# Swapping side chains on a minibinder for an ArnR1-like protein

The target is an archaeal protein containing an ArnR1-like winged helix-turn-helix domain, and the sequence shown may be just one domain of it. Its binding site is largely helical, with aromatic and aliphatic side chains alongside polar residues and lysines.

Target sequence: MKLSKPQSLVLFLLGLFYSEYEKRFAGKPFKPFLNKVDFISFVRSAGLINKGVRALYKNLEFLEKNKLISYKGKSLYFTPKGRKHFNSVYRTVSPFIDVSLEFKTKNILRFLKPVQAKFEK

Starting minibinder, 69 residues: MTRKEKLKAKYDKMFGNILSQIADLIKNDPNGPDFEERLQALKDEFIETLADYIADAPQLEIELEEEAQ

Here is the predicted structure of the unmutated complex.
Amino acid sequence: MKLSKPQSLVLFLLGLFYSEYEKRFAGKPFKPFLNKVDFISFVRSAGLINKGVRALYKNLEFLEKNKLISYKGKSLYFTPKGRKHFNSVYRTVSPFIDVSLEFKTKNILRFLKPVQAKFEK
Amino acid sequence: MTRKEKLKAKYDKMFGNILSQIADLIKNDPNGPDFEERLQALKDEFIETLADYIADAPQLEIELEEEAQ
Repeated sequence: MKLSKPQSLVLFLLGLFYSEYEKRFAGKPFKPFLNKVDFISFVRSAGLINKGVRALYKNLEFLEKNKLISYKGKSLYFTPKGRKHFNSVYRTVSPFIDVSLEFKTKNILRFLKPVQAKFEK
Repeated sequence: MTRKEKLKAKYDKMFGNILSQIADLIKNDPNGPDFEERLQALKDEFIETLADYIADAPQLEIELEEEAQ
């Protein structure tokens, strides 16, 4: 099995979406399902994959064919194989994900923006 | 060095270079008129490099598993 770069990114984004989804609904008695339409919207809004909707559906079909994801009714989920691949990639890249989150917390910008706004001459 | 270690070294170098440029910008030109734009461009390059690493890592693992057969 060989994944293309878009397929690898789609699988990884699925893992991130699931991680945020489960965090948001942790401890609730009913977990919302993740469907293909919602996920494709997320992938397009993330801007990491410059592909049309049709191409993204084909990537999902390839991931399902290779048993990395599966459907139960309208719900899209990882298989054990897909979860293993996501976890391995996440462990590899997680230090740099942590750095990117520090950029999003704007620690550097927060320091600079008060200086710019006050203009402490 | 293993192929996994080589891939990590490649990306460690690329990320290190970007972070060094961020540090240099903050140290040498923090009050420049284009500081925010230049800083954002370096952050964007970091994110783009991260996307590349995310794409490369699983392909190497698949290839290593196939070679072990």

The binder meets the site mainly through its second helix, with some contact from its first. Each variant swaps one or more binder residues in the running best and is compared with that design. Every structure here, and every gain, loss or tie, is a computational estimate rather than a measurement.

1. Does Ala51Gln increase binding, decrease it or leave it unchanged? Predicted binding is essentially unchanged. Ala51, on the binder's second helix, only grazes target Leu9 and Leu48, while the longer glutamine rests against Leu9. Elsewhere, binder Glu65 gains a salt bridge to target Lys84. These contacts bring no clear advantage, so the starting design remains the running best.

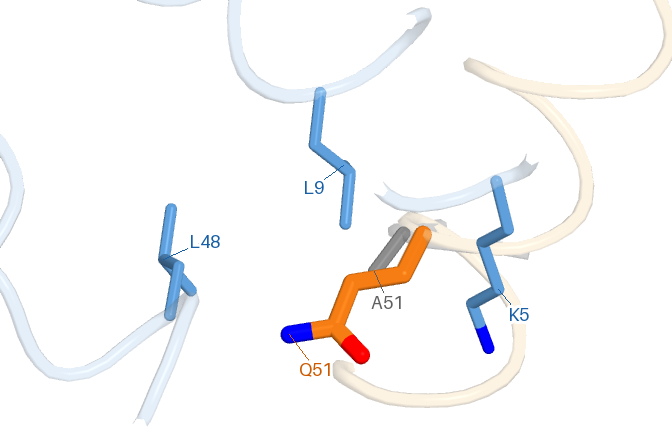
Ala51Gln, with the old side chain in gray, the new one in orange, and target Lys5, Leu9 and Leu48 in blue. Here and below, any dashes link polar atoms that lie close in one sampled model; the text goes by what most predictions agree on, which may be fewer bonds.

2. Does the Phe15Tyr/Tyr53Lys variant retain less affinity than the running best? Yes, it is predicted to retain far less. Binder Phe15, on the first helix, lies against target Phe96, and binder Tyr53 covers target Thr92, Val93 and Phe96. The variant cannot be placed reliably on the target, so its contacts are unknown. Adding a hydroxyl and a charge at this mostly nonpolar patch could be costly, but neither swap can be blamed alone.

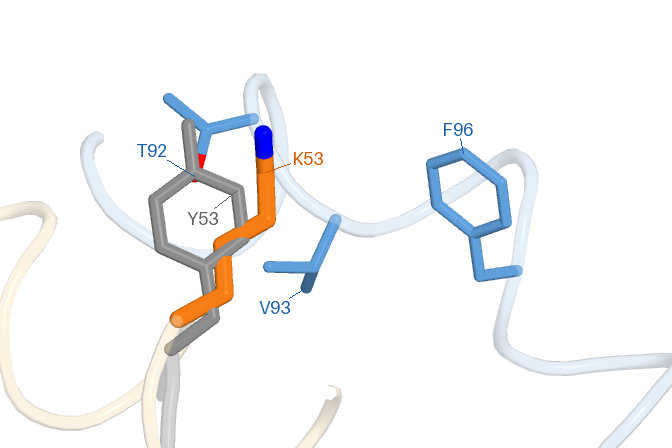
Tyr53Lys, shown with target Thr92, Val93 and Phe96.

3. How does Pro58Ile rate as a change to binding? It is predicted to be highly beneficial. Pro58, in the binder's second helix, contacts target Val89, and isoleucine keeps that contact while reaching target Ser8 and Phe12. Binder Gln59 also gains a hydrogen bond to the backbone of target Met1, and binder Glu65 gains a salt bridge to target Lys84 and a hydrogen bond to His85. Fuller nonpolar packing probably helps, as may removing a proline from a helix. This variant becomes the running best.

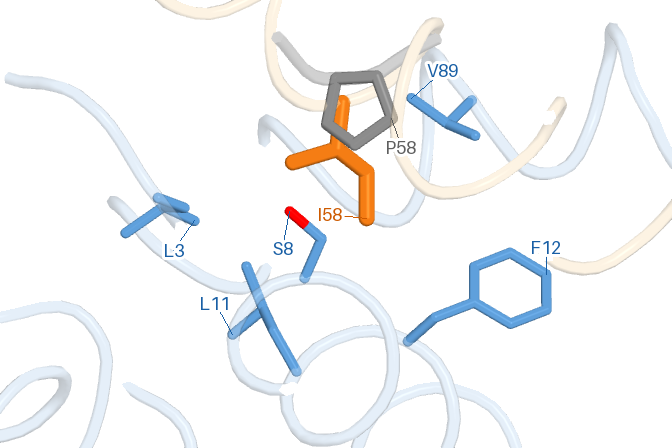
Pro58Ile, shown with target Leu3, Ser8, Leu11, Phe12 and Val89.

4. What happens to predicted affinity with Ile26Lys/Glu65Asp? It rises. Position 26, on the binder's first helix, makes no lasting target contact as either residue. At binder position 65, the shorter aspartate keeps the salt bridge to target Lys84 and still leans on His85, but loses the hydrogen bond to it. The contacts do not explain the gain. Both swaps are carried forward into the running best.

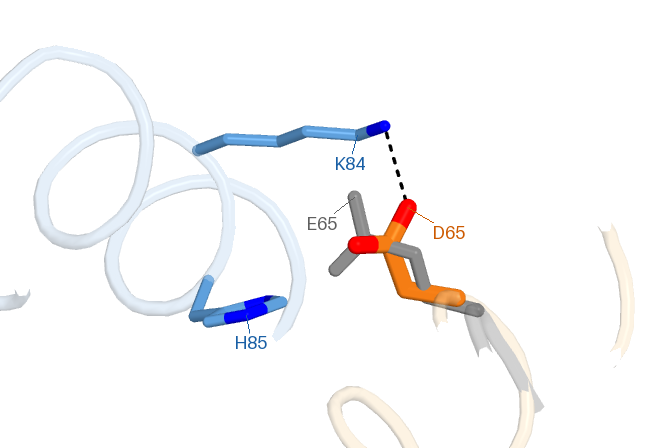
Glu65Asp, shown with target Lys84 and His85.

5. Should Asp65Glu be avoided? Not necessarily, since its predicted effect is neutral. Glutamate restores the hydrogen bond to target His85 and keeps the salt bridge to Lys84, so either acid seems to serve. This reversal suggests that the previous gain owes more to binder Lys26, perhaps through an effect on the binder itself. The running best keeps Asp65.

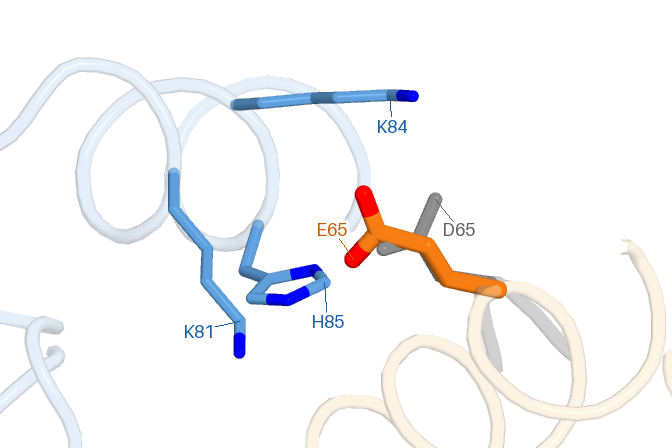
Asp65Glu, shown with target Lys81, Lys84 and His85.

6. Is binding increased, decreased or unchanged by Glu48Leu? It is about unchanged in the prediction. Binder Glu48 forms a salt bridge with target Lys5, whereas leucine has no persistent contact with the target. That bridge appears dispensable, perhaps because binder Asp52 also pairs with the same lysine. The swap is not kept.

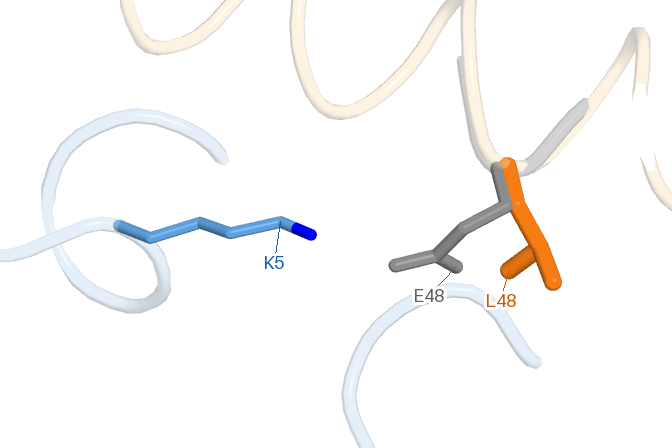
Glu48Leu, shown with target Lys5.

7. Does Glu48Asp/Ile54Leu hold less affinity than the running best? Yes, its predicted affinity is far lower. Binder Asp48 only brushes target Lys5, losing the salt bridge. Binder Leu54 meets target Leu9, Phe12 and Val93, just as isoleucine does. Since losing the bridge is tolerated in variant 6, suspicion falls on leucine's different branching, which may fit this hydrophobic surface poorly. Neither swap is tested alone, however, and aspartate may carry its own cost in a helix.

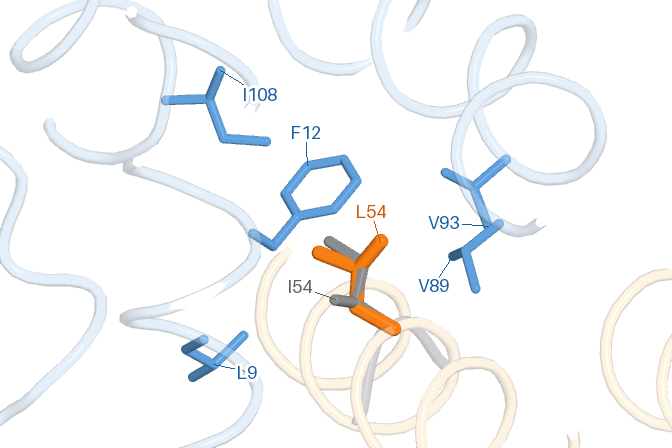
Ile54Leu, shown with target Leu9, Phe12, Val89, Val93 and Ile108.

8. How does Lys43Leu rate as a modification? It is most likely neutral for predicted binding. Both side chains lie against target Phe103, which suggests that lysine's hydrocarbon stem already supplies what leucine offers. Elsewhere, binder Ile47 loses its packing against target Ser100, and binder Glu66 its packing against target Met1. The running best keeps Lys43.

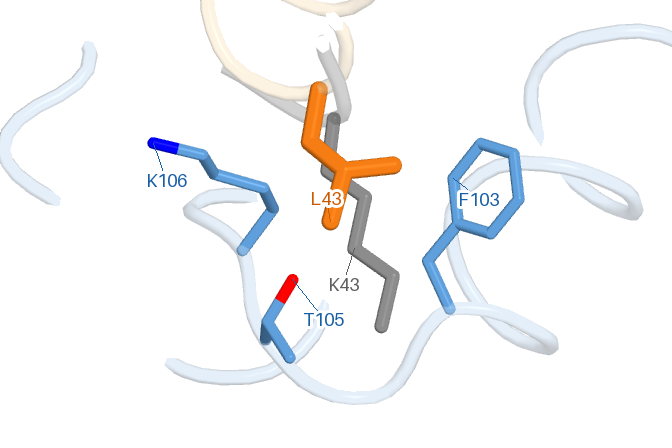
Lys43Leu, shown with target Phe103, Thr105 and Lys106.

9. How does predicted affinity respond to Ile47Val? It holds steady. Binder Ile47 touches target Ser100 and Asn107, while valine, one carbon smaller, reaches only Asn107. A nonpolar contact with a small polar serine probably contributes little, in keeping with its loss in variant 8. Ile47 stays in place.

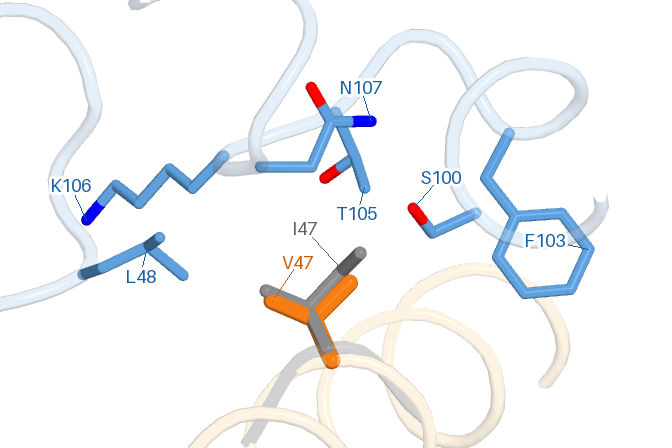
Ile47Val, shown with target residues including Ser100, Phe103 and Asn107.

10. Is Phe46Asp a swap to avoid? Yes, predicted binding drops sharply. The ring of binder Phe46 sits against target Phe96, Val99, Ser100 and Phe103. Aspartate gives up all that packing for a hydrogen bond to Ser100. The likely problem is both size and chemistry: a small acid leaves the hydrophobic patch uncovered and puts a charge where it is costly to bury.

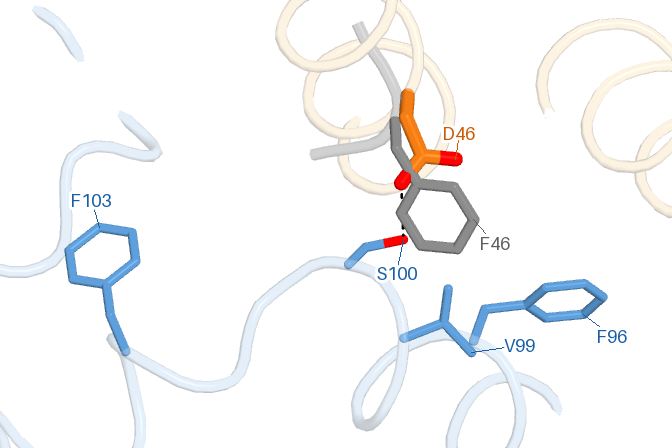
Phe46Asp, shown with target Phe96, Val99, Ser100 and Phe103.

11. Does Asp52Tyr/Tyr53Arg raise binding, lower it or leave it alone? It lowers predicted binding. At binder position 52, tyrosine rests against target Lys5 but cannot make aspartate's salt bridge. At position 53, arginine only skims target Thr92 and Val93 and loses the old tyrosine's contact with Phe96. Either swap could be responsible, though together with variant 2 this suggests that a long, charged side chain is a poor substitute for the Tyr53 ring.

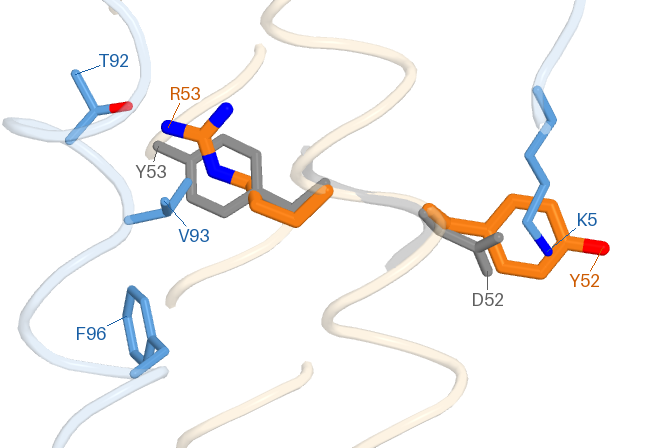
Asp52Tyr/Tyr53Arg, shown with target Lys5, Thr92, Val93 and Phe96.

12. Does the Asp44Glu/Ala57Gly variant retain less affinity than the running best? No, it is predicted to retain about the same. Neither acid at binder position 44 keeps a stable hold on the target. Glycine at position 57 removes the methyl group that meets target Val89, leaving only a glancing contact, while binder Ile58 gains contact with target Leu11. These small shifts may offset each other, and neither swap is kept.

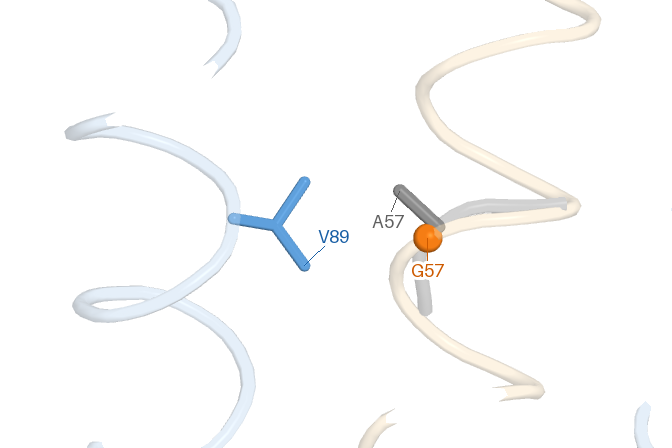
Ala57Gly, shown with target Val89.

13. How should Asp12Ser/Leu50Lys be rated? It is predicted to be very harmful to binding. Binder Leu50 nestles against target Phe96 and Ile97, but lysine keeps only Ile97. Binder Ser12 makes fuller contact with target Phe96 than aspartate does. Meanwhile, binder Phe46 loses target Phe96 and Val99, and binder Ile47 loses target Ser100. A charge at position 50 plausibly disrupts the surrounding hydrophobic cluster, although the paired swaps leave that unproven.

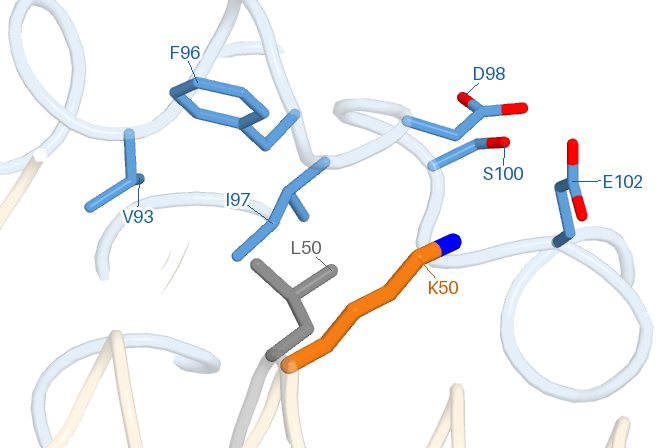
Leu50Lys, shown with target residues including Val93, Phe96, Ile97 and Ser100.

14. What does Asp65Leu do to predicted affinity? Predicted affinity falls. Leucine lies against target Lys84 and His85, but the salt bridge from binder Asp65 to that lysine is gone. Since aspartate and glutamate perform alike here, negative charge appears to matter more than the exact length of the side chain.

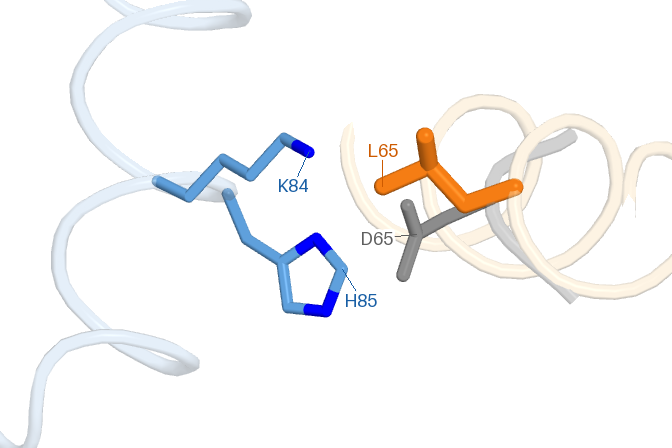
Asp65Leu, shown with target Lys84 and His85.

15. Should Phe15Lys/Ile58Val be avoided? Yes, modelled binding drops. Binder Lys15 still meets target Phe96, though without an aromatic ring. Binder Val58 keeps target Ser8 and Val89 but no longer reaches Phe12. Elsewhere, binder Leu19 and Thr49 pick up target Val99 and Phe96 respectively, while binder Ile47 loses target Ser100. The lost ring, the shorter reach at position 58 or both could account for the decline.

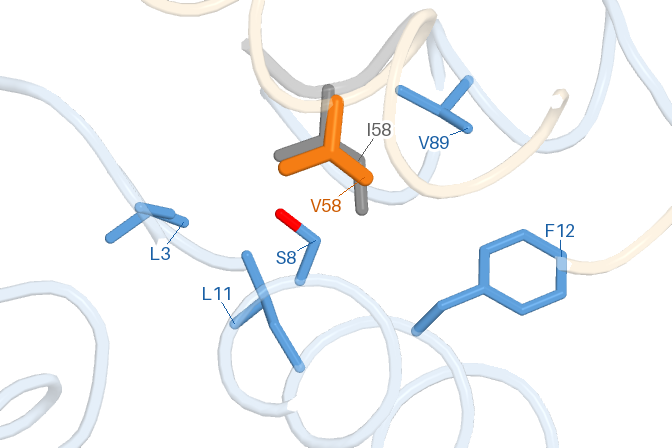
Ile58Val, shown with target Leu3, Ser8, Leu11, Phe12 and Val89.

16. With Ile22Tyr/Glu48Asp, is binding increased, decreased or unchanged? Computed binding is decreased. Ile22, on the binder's first helix, scarcely reaches target Phe103, whereas tyrosine settles against it, as does binder Leu19. Binder Asp48 loses the salt bridge to target Lys5 and makes no steady contact in its place. Both variants containing Asp48 fare worse, possibly because aspartate is a poor helix former, but the bulky tyrosine could also be at fault.

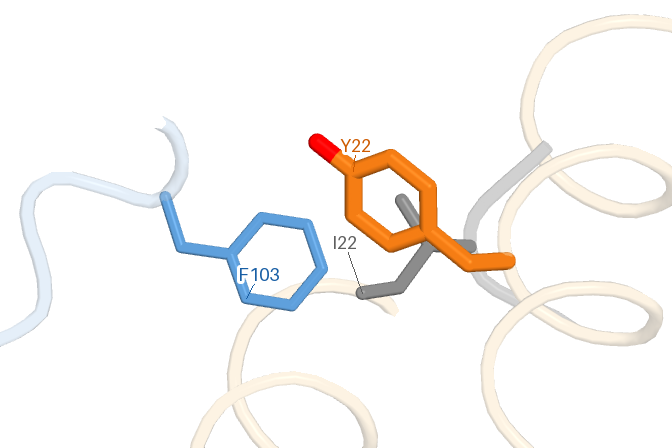
Ile22Tyr, shown with target Phe103.

17. Does Glu48Arg leave less affinity than the running best has? No, predicted affinity is about the same. Arginine gives up the salt bridge to target Lys5 and only grazes that residue. Even reversing the charge is tolerated, so the missing bridge alone is unlikely to explain the Asp48 variants. The running best keeps Glu48.

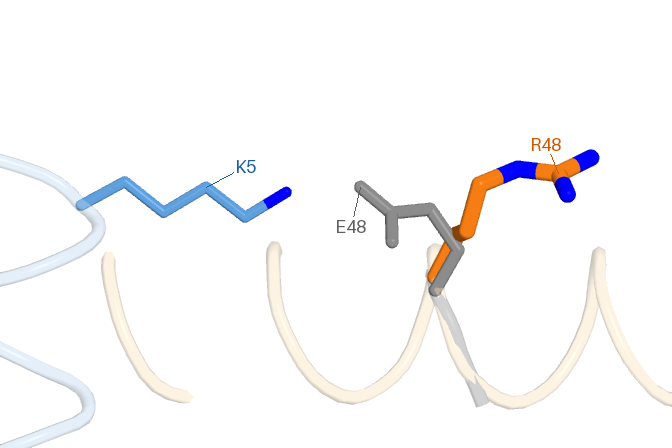
Glu48Arg, shown with target Lys5.

18. How does Phe15Val/Glu66Met rate as a change to binding? The prediction is that it does great harm. Binder Val15 still touches target Phe96, with a much smaller side chain than phenylalanine. Binder Met66 stays against target Met1 but loses glutamate's hydrogen bond to its backbone, and binder Leu19 gains contact with target Phe103. Losing the aromatic pairing, the hydrogen bond or both may explain the drop.

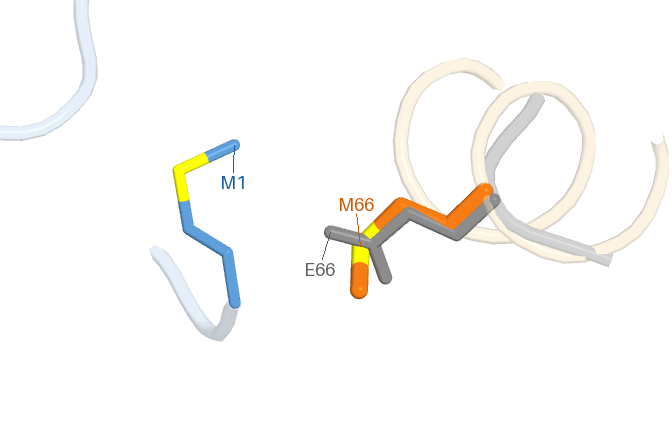
Glu66Met, shown with target Met1.

The best design overall is variant 4, which carries Ile26Lys/Pro58Ile/Glu65Asp. It is predicted to bind far better than the starting design, and its interface is modelled with confidence.

Final sequence: MTRKEKLKAKYDKMFGNILSQIADLKKNDPNGPDFEERLQALKDEFIETLADYIADAIQLEIELDEEAQ

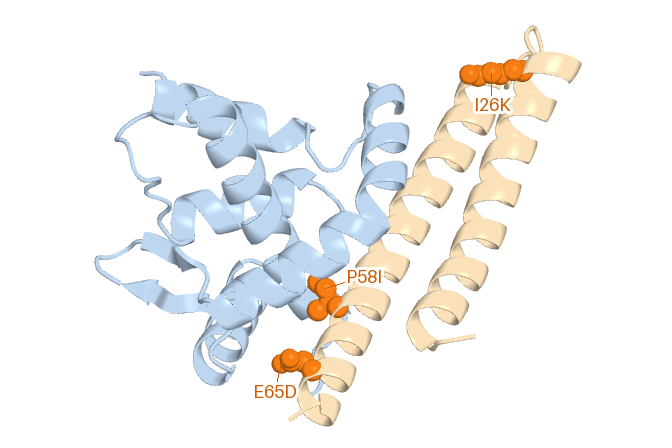
The final complex, with the target in pale blue, the binder in pale orange, and the side chains from Ile26Lys/Pro58Ile/Glu65Asp as orange spheres.

What does this target want from a binder? The predictions favor a helix with a continuous hydrophobic face. Binder Phe46 supplies a large ring for target Phe96, Val99 and Phe103, and binder Ile58 supplies a branched side chain long enough to span target Phe12 and Val89. Single swaps support both choices. Paired swaps suggest, less directly, keeping leucine at binder position 50, isoleucine at 54, and the rings of Phe15 and Tyr53 against target Phe96.

Among the polar positions, the predictions favor either acid at binder position 65, facing target Lys84, and probably lysine at 26, despite its lack of steady target contact. Binder Asp52 and Glu66 are prudent to keep, though neither is tested alone. Binder positions 43, 44, 47, 51 and 57 tolerate the swaps tried, and position 48 accepts leucine or arginine.

The predictions argue against proline at binder position 58, leucine in place of the acid at 65, and charged side chains on the hydrophobic face, most clearly at 46 and probably at 50 and 53. More tentatively, they discourage replacing Phe15 or putting aspartate at 48.